Engineering an antibody Fv against a bacterial DUF5679 protein

An arginine on a strand, just past a pair of closely spaced cysteines, is the landmark of our site on a bacterial DUF5679 domain-containing protein. The binder is an antibody Fv. All structures and binding outcomes here are computed predictions, not laboratory measurements.

Target sequence: MIKKILAPVQAWILLQGKCVGCGRNLSGAKKVEISGSLQKVICRCSRIYVFDKRRGRYHRATFEEAGYGKN

Starting Fv: VH: QVQLVESGGGVVQPGRSLRLSCAASGFTFSDYTMHWVRQAPGKGLEWVAIISADGSYKYYADSVKGRFTISRDNSKNTLHLQMNSLRAEDTAIYYCARQLKDDDPYLIFGTIAVWGQGTTVTVSS VL: QSVLTQPPSVSEAPRQRVTISCSGSSSDIEDVSINWYQQFPGKAPKLLIYYDDQRPSGVSDRFSGSKSGTSASLAISGLQSEDEAYYYCAANLPLLLRHVFGGGTKLTVL

The predicted pose of the binder on its target:
């Protein structure tokens, strides 16, 4: 129940350019260029996002995009 | 009451192997990312390894990579550290540690919060 | 290798305030959160501060954390003899797939 309600709120928070965990603005977060117009964006709370500079939008990094590999 | 109890420490010769265990109680073990942290005699804390709650992701300090393996058995509430090719510089107290719980499944590296009392490993000839 | 630098020792009189610094070798430290741990001799570390300035329940408000630029600080007010311990800063470094601890600071209460 709570997760189902929180998913739309998290999407809305991310559309505002904020971290879904700590609420900080992602515009001030550490950025690392990846490929094309994409940047990896690392919040101070350790959550990782991808910013598409052409679309002006964030998405939550997949584990592969974040650089996490299964061991 | 939350408890982490390490065991399996001892005195071994260089090049030998040792397996540490950590028994967890008082919380839902499978919900928590776990760590090993060590402290050489008279020295500071050194992070050793992390394992995600379901065991799918494991990472190691460069000083132990390739020699140590972290693992967990969620059905027995135990964390393990297999230590191979031991060296004198591996001599330390080894702490089992629990990360703060986070409801976000994509957060791997969070705050180390609860610590056991440690088990001592001595590597000497 | 430690990325976090702490003074080896600090001292201050009872009932006074002391700060313990934690600095990085680069500006990357300002982009991460700093945790602080207290360790008495022969005992396990205890979490005092996380996310730069958050206290877990059960930690006295005499302990506070802050961060400015590339330096973080732990402040202890109203110093008591039982505050003599080692204090470690630490950082979560998800880009480097590791955690790191500072070298530790011994606090002496004179």
């Amino acid at each position: 129940m709570i997760k189902k309600i929180l998913a739309p709120v998290q999407a809305w928070i991310l559309l505002q350019g904020k971290c879904v965990g700590c609420g900080r603005n992602l515009s001030g977060a550490k950025k690392v260029e990846i490929s094309g117009s994409l940047q990896k964006v690392i919040c101070r709370c350790s959550r990782i996002y991808v910013f598409d500079k052409r679309r002006g939008r964030y998405h939550r990094a997949t584990f592969e995009e974040a650089g996490y590999g299964k061991n | 009451q939350v408890q982490l109890v390490e065991s399996g420490g001892g005195v071994v010769q260089p090049g030998r192997s040792l397996r540490l265990s950590c028994a967890a109680s008082g919380f839902t073990f499978s919900d928590y990312t776990m760590h090993w942290v060590r402290q050489a005699p008279g020295k500071g804390l050194e992070w050793v390894a992390i394992i995600s709650a379901d065991g799918s992701y494991k990472y190691y300090a460069d000083s132990v990579k390739g020699r140590f393996t972290i693992s967990r058995d969620n059905s027995k509430n135990t964390l393990h550290l297999q230590m191979n090719s031991l060296r004198a510089e591996d001599t330390a107290i080894y702490y089992c540690a629990r990360q703060l719980k986070d409801d976000d499944p994509y957060l791997i590296f969070g705050t180390i919060a609860v610590w056991g009392q440690g088990t001592t490993v001595t590597v000497s000839s | 290798q430690s990325v976090l630098t702490q003074p080896p020792s600090v001292s201050e009189a009872p009932r006074q305030r002391v700060t313990i610094s934690c600095s990085g070798s680069s500006s990357d430290i300002e982009d991460v959160s700093i945790n602080w741990y207290q360790q008495f001799p022969g005992k396990a570390p205890k979490l005092l501060i996380y996310y730069d300035d958050q206290r877990p329940s059960g930690v006295s408000d005499r302990f506070s954390g802050s961060k400015s630029g590339t330096s973080a600080s732990l402040a202890i007010s109203g110093l008591q003899s039982e505050d003599e311990a080692y204090y470690y800063c630490a950082a979560n470094l998800p880009l480097l797939l590791r955690h790191v601890f500072g070298g530790g600071t011994k606090l002496t209460v004179l």

Numbering runs sequentially along each chain. Binder residues carry the label VH or VL, and unlabelled residues belong to the target.

The first design combines VH Tyr57→Trp in CDR-H2 with VL Asn92→Ser in CDR-L3. The starting Fv has no reliable placement on the target, so neither original residue has assignable contacts. The takeaway for this pair is that predicted binding deteriorates. The variant cannot be placed reliably either, leaving no structural explanation, and the starting Fv remains the current lead.

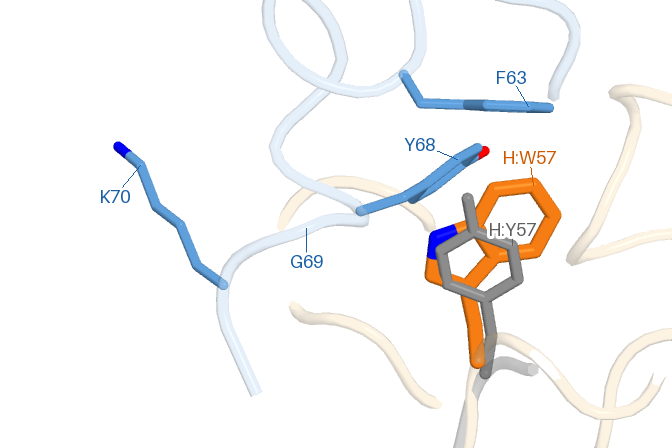
VH Tyr57→Trp near Phe63, Tyr68 and Lys70, with the old side chain gray, the new one orange and target residues blue. Each close-up shows one of several predicted models, with close polar atoms joined by dashes; the text counts only contacts that most of the models share.

VH Gln99→Glu and VH Lys101→Arg alter CDR-H3, again at positions without assignable contacts. For this variant, binding to the target probably improves. The Fv now has a defined pose, in which VH Arg101 grazes Ile2 and VH Glu99 makes no lasting contact. So little contact does not explain the gain, though an effect on loop shape is possible. Both mutations are carried forward.

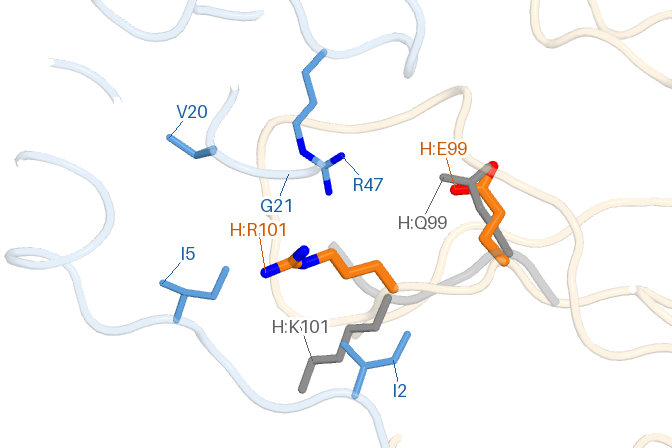
VH Gln99→Glu and VH Lys101→Arg near Ile2, Val20 and Arg47, with the earlier binder laid onto the variant's pose.

The next design pairs VH Tyr59→Ile in CDR-H2 with VL Tyr51→Asn in CDR-L2. VH Tyr59 hydrogen-bonds to the Gly69 backbone, while VL Tyr51 rests against Cys22 and Cys45 and hydrogen-bonds to Arg47 and, through its backbone, to Arg24. In silico, affinity declines sharply relative to the current lead. No dependable pose remains. Losing either ring could be responsible, and neither mutation is kept.

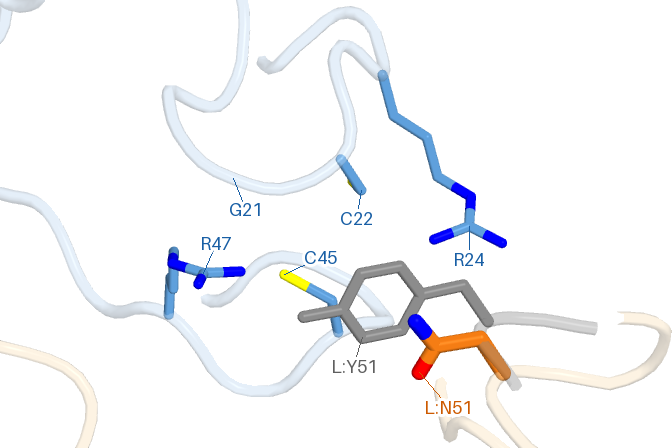
VL Tyr51→Asn beside Cys22, Arg24, Cys45 and Arg47.

VL Asp52→Tyr replaces a CDR-L2 residue that forms a salt bridge with Arg24. Given this mutation, predicted binding drops. The placement becomes uncertain, plausibly because a neutral ring cannot replace a carboxylate beside arginine.

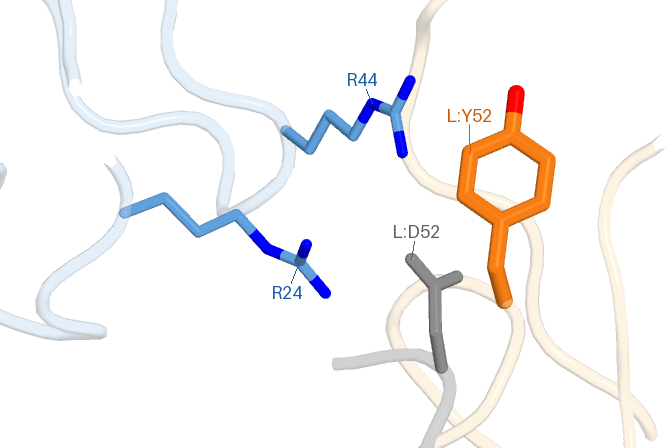
VL Asp52→Tyr beside Arg24 and Arg44.

VH Asp104→Asn comes together with VL Asp52→Gly. The former aspartate, in CDR-H3, pairs with Arg47 and Arg60, and the latter with Arg24. Introducing these mutations greatly lowers predicted affinity, and the Fv has no settled pose. Removing negative charge opposite a basic surface is the likely cause, although the share of each mutation is unknown.

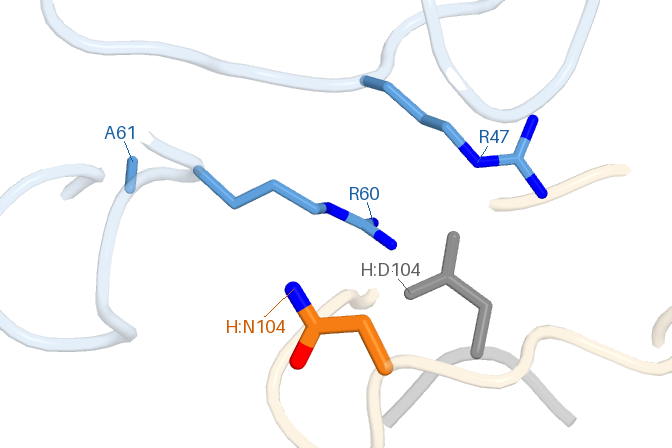
VH Asp104→Asn with Arg47, Arg60 and Ala61.

VH Ile108→Arg changes a CDR-H3 residue that lies against Phe63 and Tyr68. The predicted result is that binding deteriorates severely. New contacts cannot be assigned with confidence. A long, charged side chain is presumably a poor match for an aromatic patch that accommodates a branched hydrocarbon.

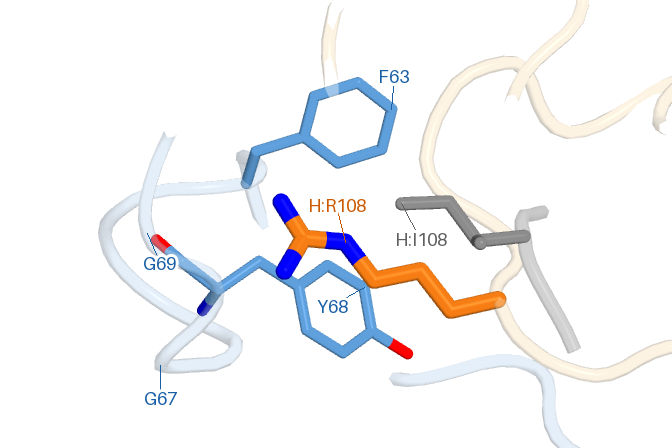
VH Ile108→Arg near Phe63 and Tyr68, with the variant laid onto the earlier design's pose.

In CDR-L1, VL Ser33→Gly acts on a residue that hydrogen-bonds to Arg24 and engages the Arg44 backbone through both its hydroxyl and its own backbone. For this variant, binding probably improves, and it becomes the current lead. Glycine keeps the backbone bond to Arg44. Nearby, VL Asp52 switches its salt bridge from Arg24 to Arg44, VL Asp53 takes up Arg24, and VL Leu95 moves from Lys30 to Lys40. Removing the side chain may let the neighbouring loops settle into better charge pairing.

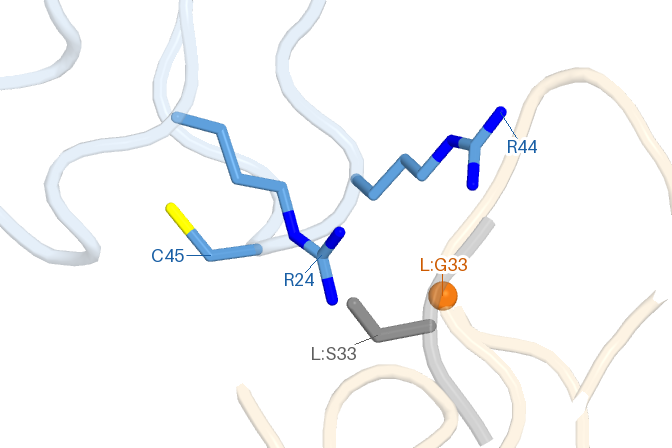
VL Ser33→Gly beside Arg24, Arg44 and Cys45.

VH Asp31→Leu in CDR-H1 is combined with VH Phe109→Ile in CDR-H3. The aspartate has no persistent target partner, whereas the phenylalanine leans on Tyr68 and hydrogen-bonds through its backbone to Ser46. Computed affinity falls far below that of the current lead, and the pose is no longer well defined. Lost aromatic packing is a reasonable guess, but the CDR-H1 mutation may contribute.

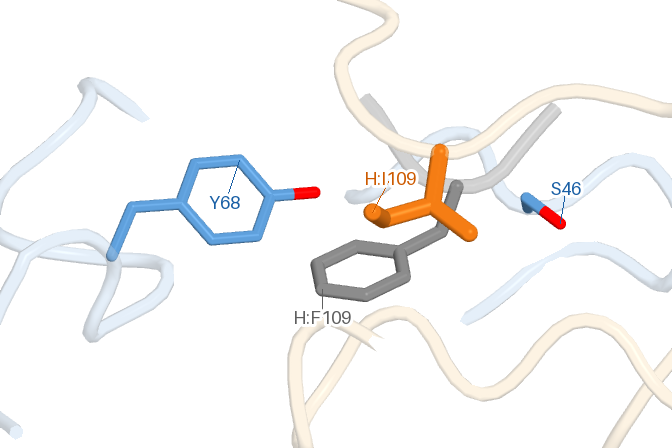
VH Phe109→Ile with Ser46 and Tyr68.

VL Asp31→Tyr and VL Pro94→Gln change CDR-L1 and CDR-L3. The aspartate lies against Lys30 in a salt bridge, and the proline touches Ser46. With both mutations, modelled binding drops steeply. No trustworthy pose emerges. The loss of a charge pair, of proline's restraint on the loop, or of both could account for this.

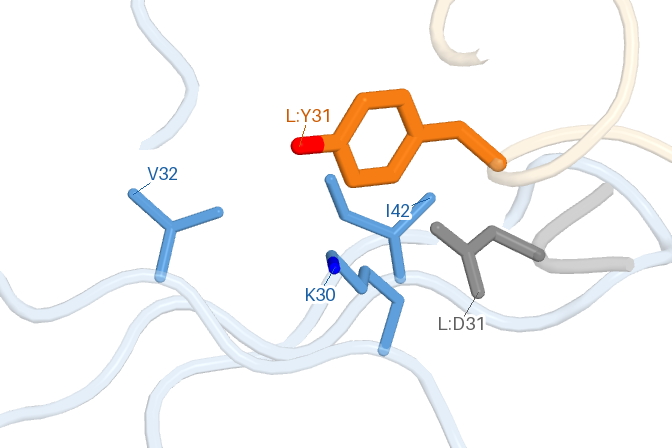
VL Asp31→Tyr near Lys30, Val32 and Ile42.

VL Tyr51→Ile returns to CDR-L2, where the tyrosine now contacts Cys45 and makes a backbone hydrogen bond to Arg24. Introducing isoleucine raises predicted affinity, and the mutation is kept. The new side chain nestles against Arg44 and Cys45, without the Arg24 bond. A compact nonpolar group seems to suit this loop of the target. The earlier asparagine was polar, though its companion mutation clouds that comparison.

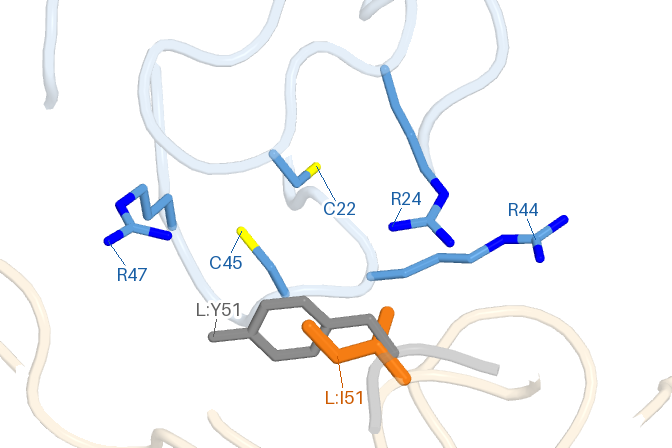
VL Tyr51→Ile among Cys22, Arg24, Arg44, Cys45 and Arg47.

The next design makes VH Ser56→Arg in CDR-H2 and VL Arg98→His in CDR-L3. The serine touches Lys70, and the original arginine has no stable target contact. The takeaway is that predicted binding improves, and both mutations join the current lead. Neither new residue holds onto the target. Instead, VH Tyr59 trades its Gly69 hydrogen bond for packing against Asn71, and VH Tyr57 releases Gly69 and Lys70. The benefit appears indirect and cannot be credited to either mutation alone.

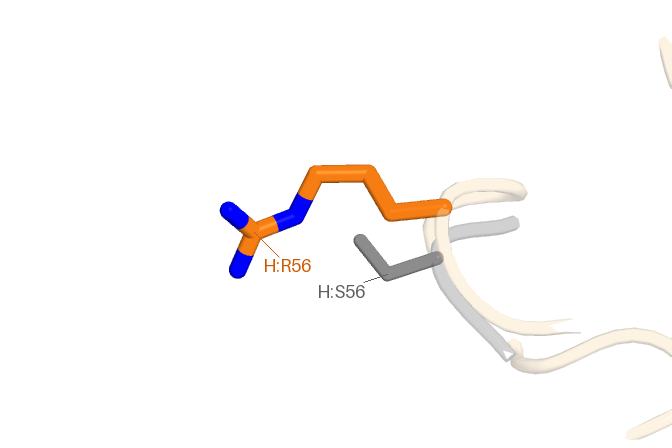
VH Ser56→Arg, with the earlier binder laid onto the variant's pose and no target residue near enough to draw.

VH Tyr59→Leu replaces a ring that now lies along Gly67, Tyr68 and Asn71. For this variant, binding probably deteriorates a great deal. Leucine reaches only Tyr68. CDR-H3 gains some packing, but the salt bridges from VH Asp102 to Arg47 and VH Asp104 to Arg60 disappear. The target's tail apparently favors tyrosine's broad ring over a shorter aliphatic group, consistent with the earlier design carrying isoleucine here.

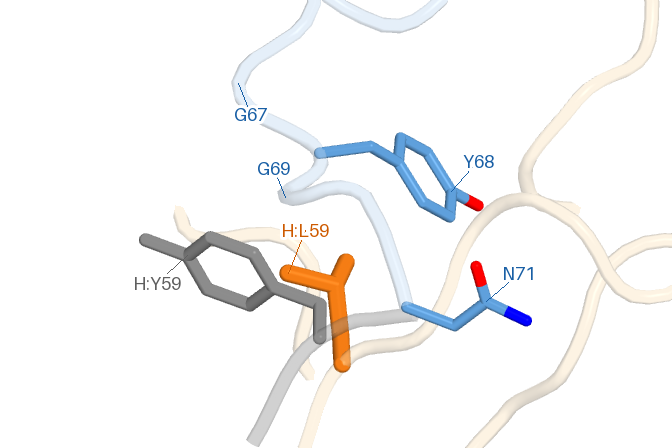
VH Tyr59→Leu beside Gly67, Tyr68 and Asn71.

VH Pro105→Val alters a CDR-H3 residue seated against the helical residues Lys3 and Leu6. In silico, affinity declines sharply from the current lead. Valine only brushes Lys3 and Phe63. VH Asp102 loses its salt bridge to Arg47, and the like-charged VH Arg101 comes close to that arginine. Proline probably holds the loop in a shape that presents its charges favorably.

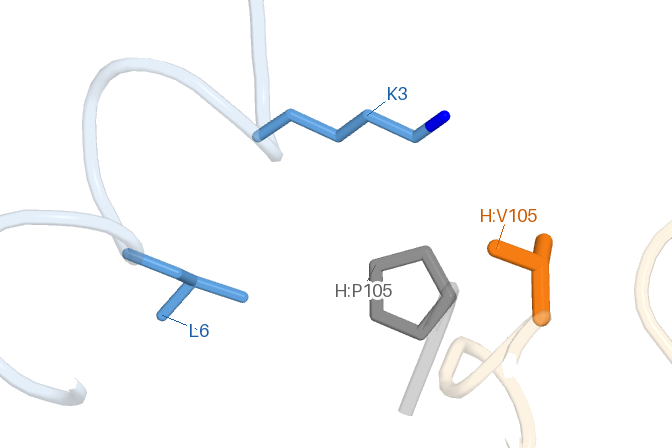
VH Pro105→Val with Lys3 and Leu6.

Next door, VH Tyr106→Asp replaces a residue that hydrogen-bonds to the Lys3 backbone and contacts Lys3, Gln10 and Arg60. Given this mutation, expected binding drops heavily. Aspartate merely skims Phe63, and the Fv shifts, gaining CDR-H2 contacts with Lys70 and Asn71 while VH Asp104 loses its salt bridges. Even on a basic target, added negative charge seems unable to replace a well-seated ring.

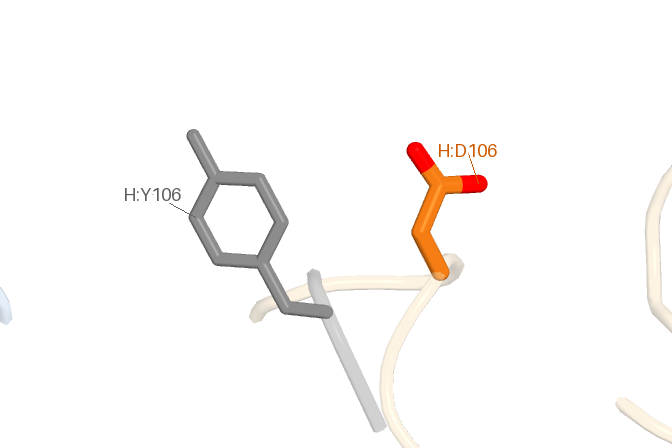
VH Tyr106→Asp, with the earlier binder laid onto the variant's pose and no target residue within drawing range.

VL Val32→Gln changes a CDR-L1 residue in light contact with Ile42 and Arg44. Introducing glutamine lowers predicted affinity. It additionally reaches Cys43 and Ser46, but all its contacts are glancing, and VL Leu95 loses Lys40. The longer polar side chain may disturb its surroundings without gaining a firm interaction.

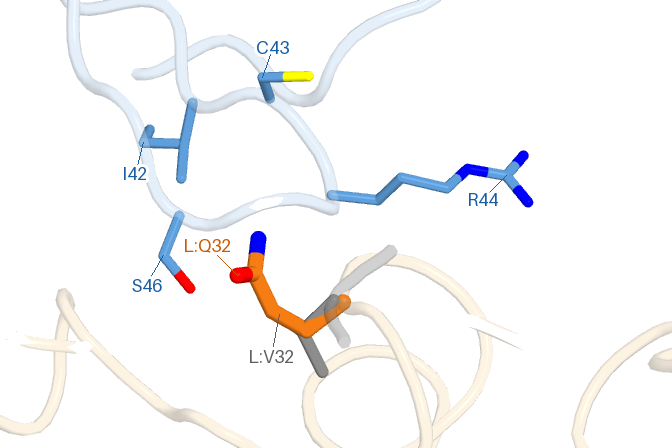
VL Val32→Gln near Ile42, Cys43, Arg44 and Ser46.

VH Ile108→Thr revisits the isoleucine that now sits among Ile48, Phe63 and Tyr68, with a backbone hydrogen bond to Tyr68. The prediction here is that binding deteriorates greatly. The pose shifts, threonine lies against Arg47, and VH Asp102 and VH Leu107 lose their hold on that residue. Together with the arginine variant, this suggests that the patch needs nonpolar bulk, and that branching alone is insufficient.

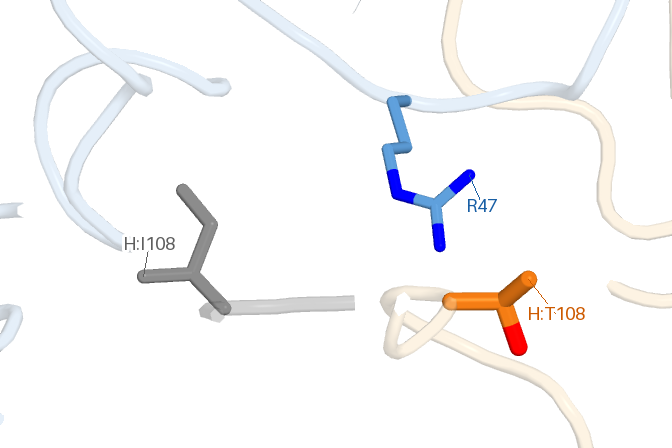
VH Ile108→Thr beside Arg47, with the earlier binder laid onto the variant's pose.

VL Ile51→Val is paired with VL Leu95→Lys. The isoleucine touches Cys45, and the CDR-L3 leucine covers Lys30, Val32, Lys40 and Ile42. For this variant, binding probably weakens. Valine contacts Arg44 and Cys45 and makes a backbone hydrogen bond to Arg24. Lysine retains Val32 and Ile42 but brings its charge near Lys30. Repulsion is a plausible cause, although the valine's effect is not isolated.

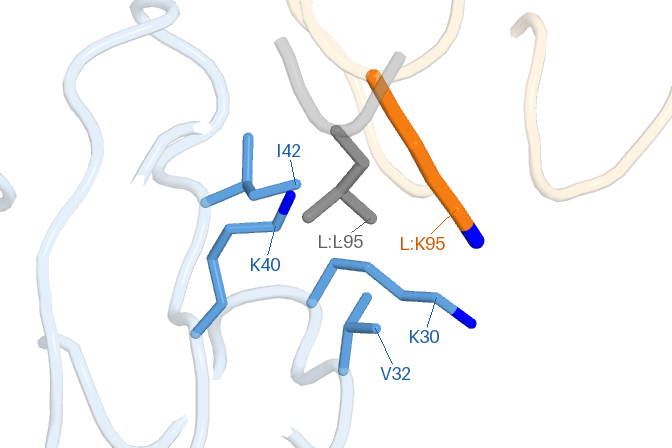
VL Leu95→Lys among Lys30, Val32, Lys40 and Ile42.

Another design joins VH Pro105→Val to VL Leu95→Met, changing the proline against Lys3 and Leu6 and the leucine on that same strand surface. Computed affinity falls far below that of the current lead. Valine again only grazes Lys3 and Phe63, while methionine keeps just Lys40 and Ile42. Because the valine alone gives a large predicted loss, this result says little about methionine.

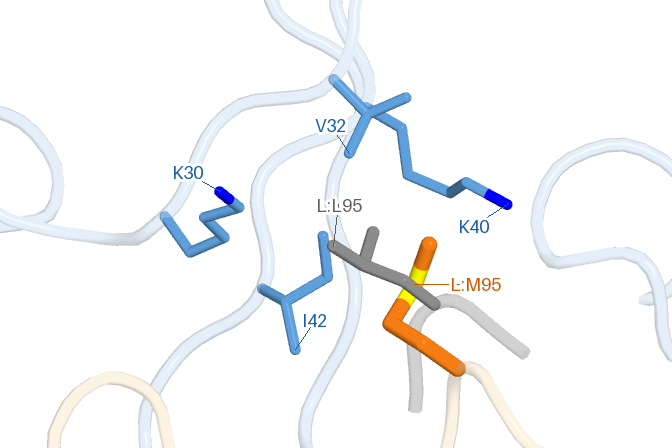
VL Leu95→Met among Lys30, Val32, Lys40 and Ile42.

The best design overall carries VH Ser56→Arg, VH Gln99→Glu, VH Lys101→Arg, VL Ser33→Gly, VL Tyr51→Ile and VL Arg98→His. Its predicted binding is far better than that of the starting Fv, and its interface is modelled with confidence.

Final Fv: VH: QVQLVESGGGVVQPGRSLRLSCAASGFTFSDYTMHWVRQAPGKGLEWVAIISADGRYKYYADSVKGRFTISRDNSKNTLHLQMNSLRAEDTAIYYCARELRDDDPYLIFGTIAVWGQGTTVTVSS VL: QSVLTQPPSVSEAPRQRVTISCSGSSSDIEDVGINWYQQFPGKAPKLLIYIDDQRPSGVSDRFSGSKSGTSASLAISGLQSEDEAYYYCAANLPLLLHHVFGGGTKLTVL

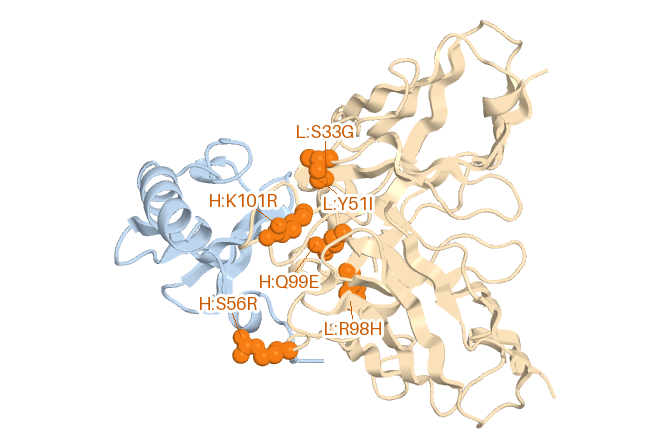
The whole final complex, with the target pale blue, the binder pale orange and side chains that differ from the start as orange spheres.

The predictions favor a binder that meets this target's arginines with carboxylates and surrounds those pairs with close packing. CDR-H3 carries the centre of the interface. VH Asp102 and VH Asp104 pair with Arg47, the landmark arginine, and the latter also reaches Arg60. A rigid VH Pro105 and an aromatic VH Tyr106 lie against the N-terminal helix, while a nonpolar VH Ile108 fits among Ile48, Phe63 and Tyr68. In CDR-H2, the rings of VH Tyr57 and VH Tyr59 cover the target's C-terminal stretch.

On the VL side, the predictions favor glycine at 33 beside the Arg44 backbone, isoleucine at 51 against Cys45, and leucine at 95 over Val32 and Ile42. They also support keeping VL Val32 and VL Asp52 and, less directly, VL Asp31 and VL Pro94. The changes to avoid are neutralizing acids that face basic residues, replacing VH Pro105 or the rings of VH Tyr59 and VH Tyr106, putting polar groups into the aromatic patch and, probably, placing positive charge beside Lys30.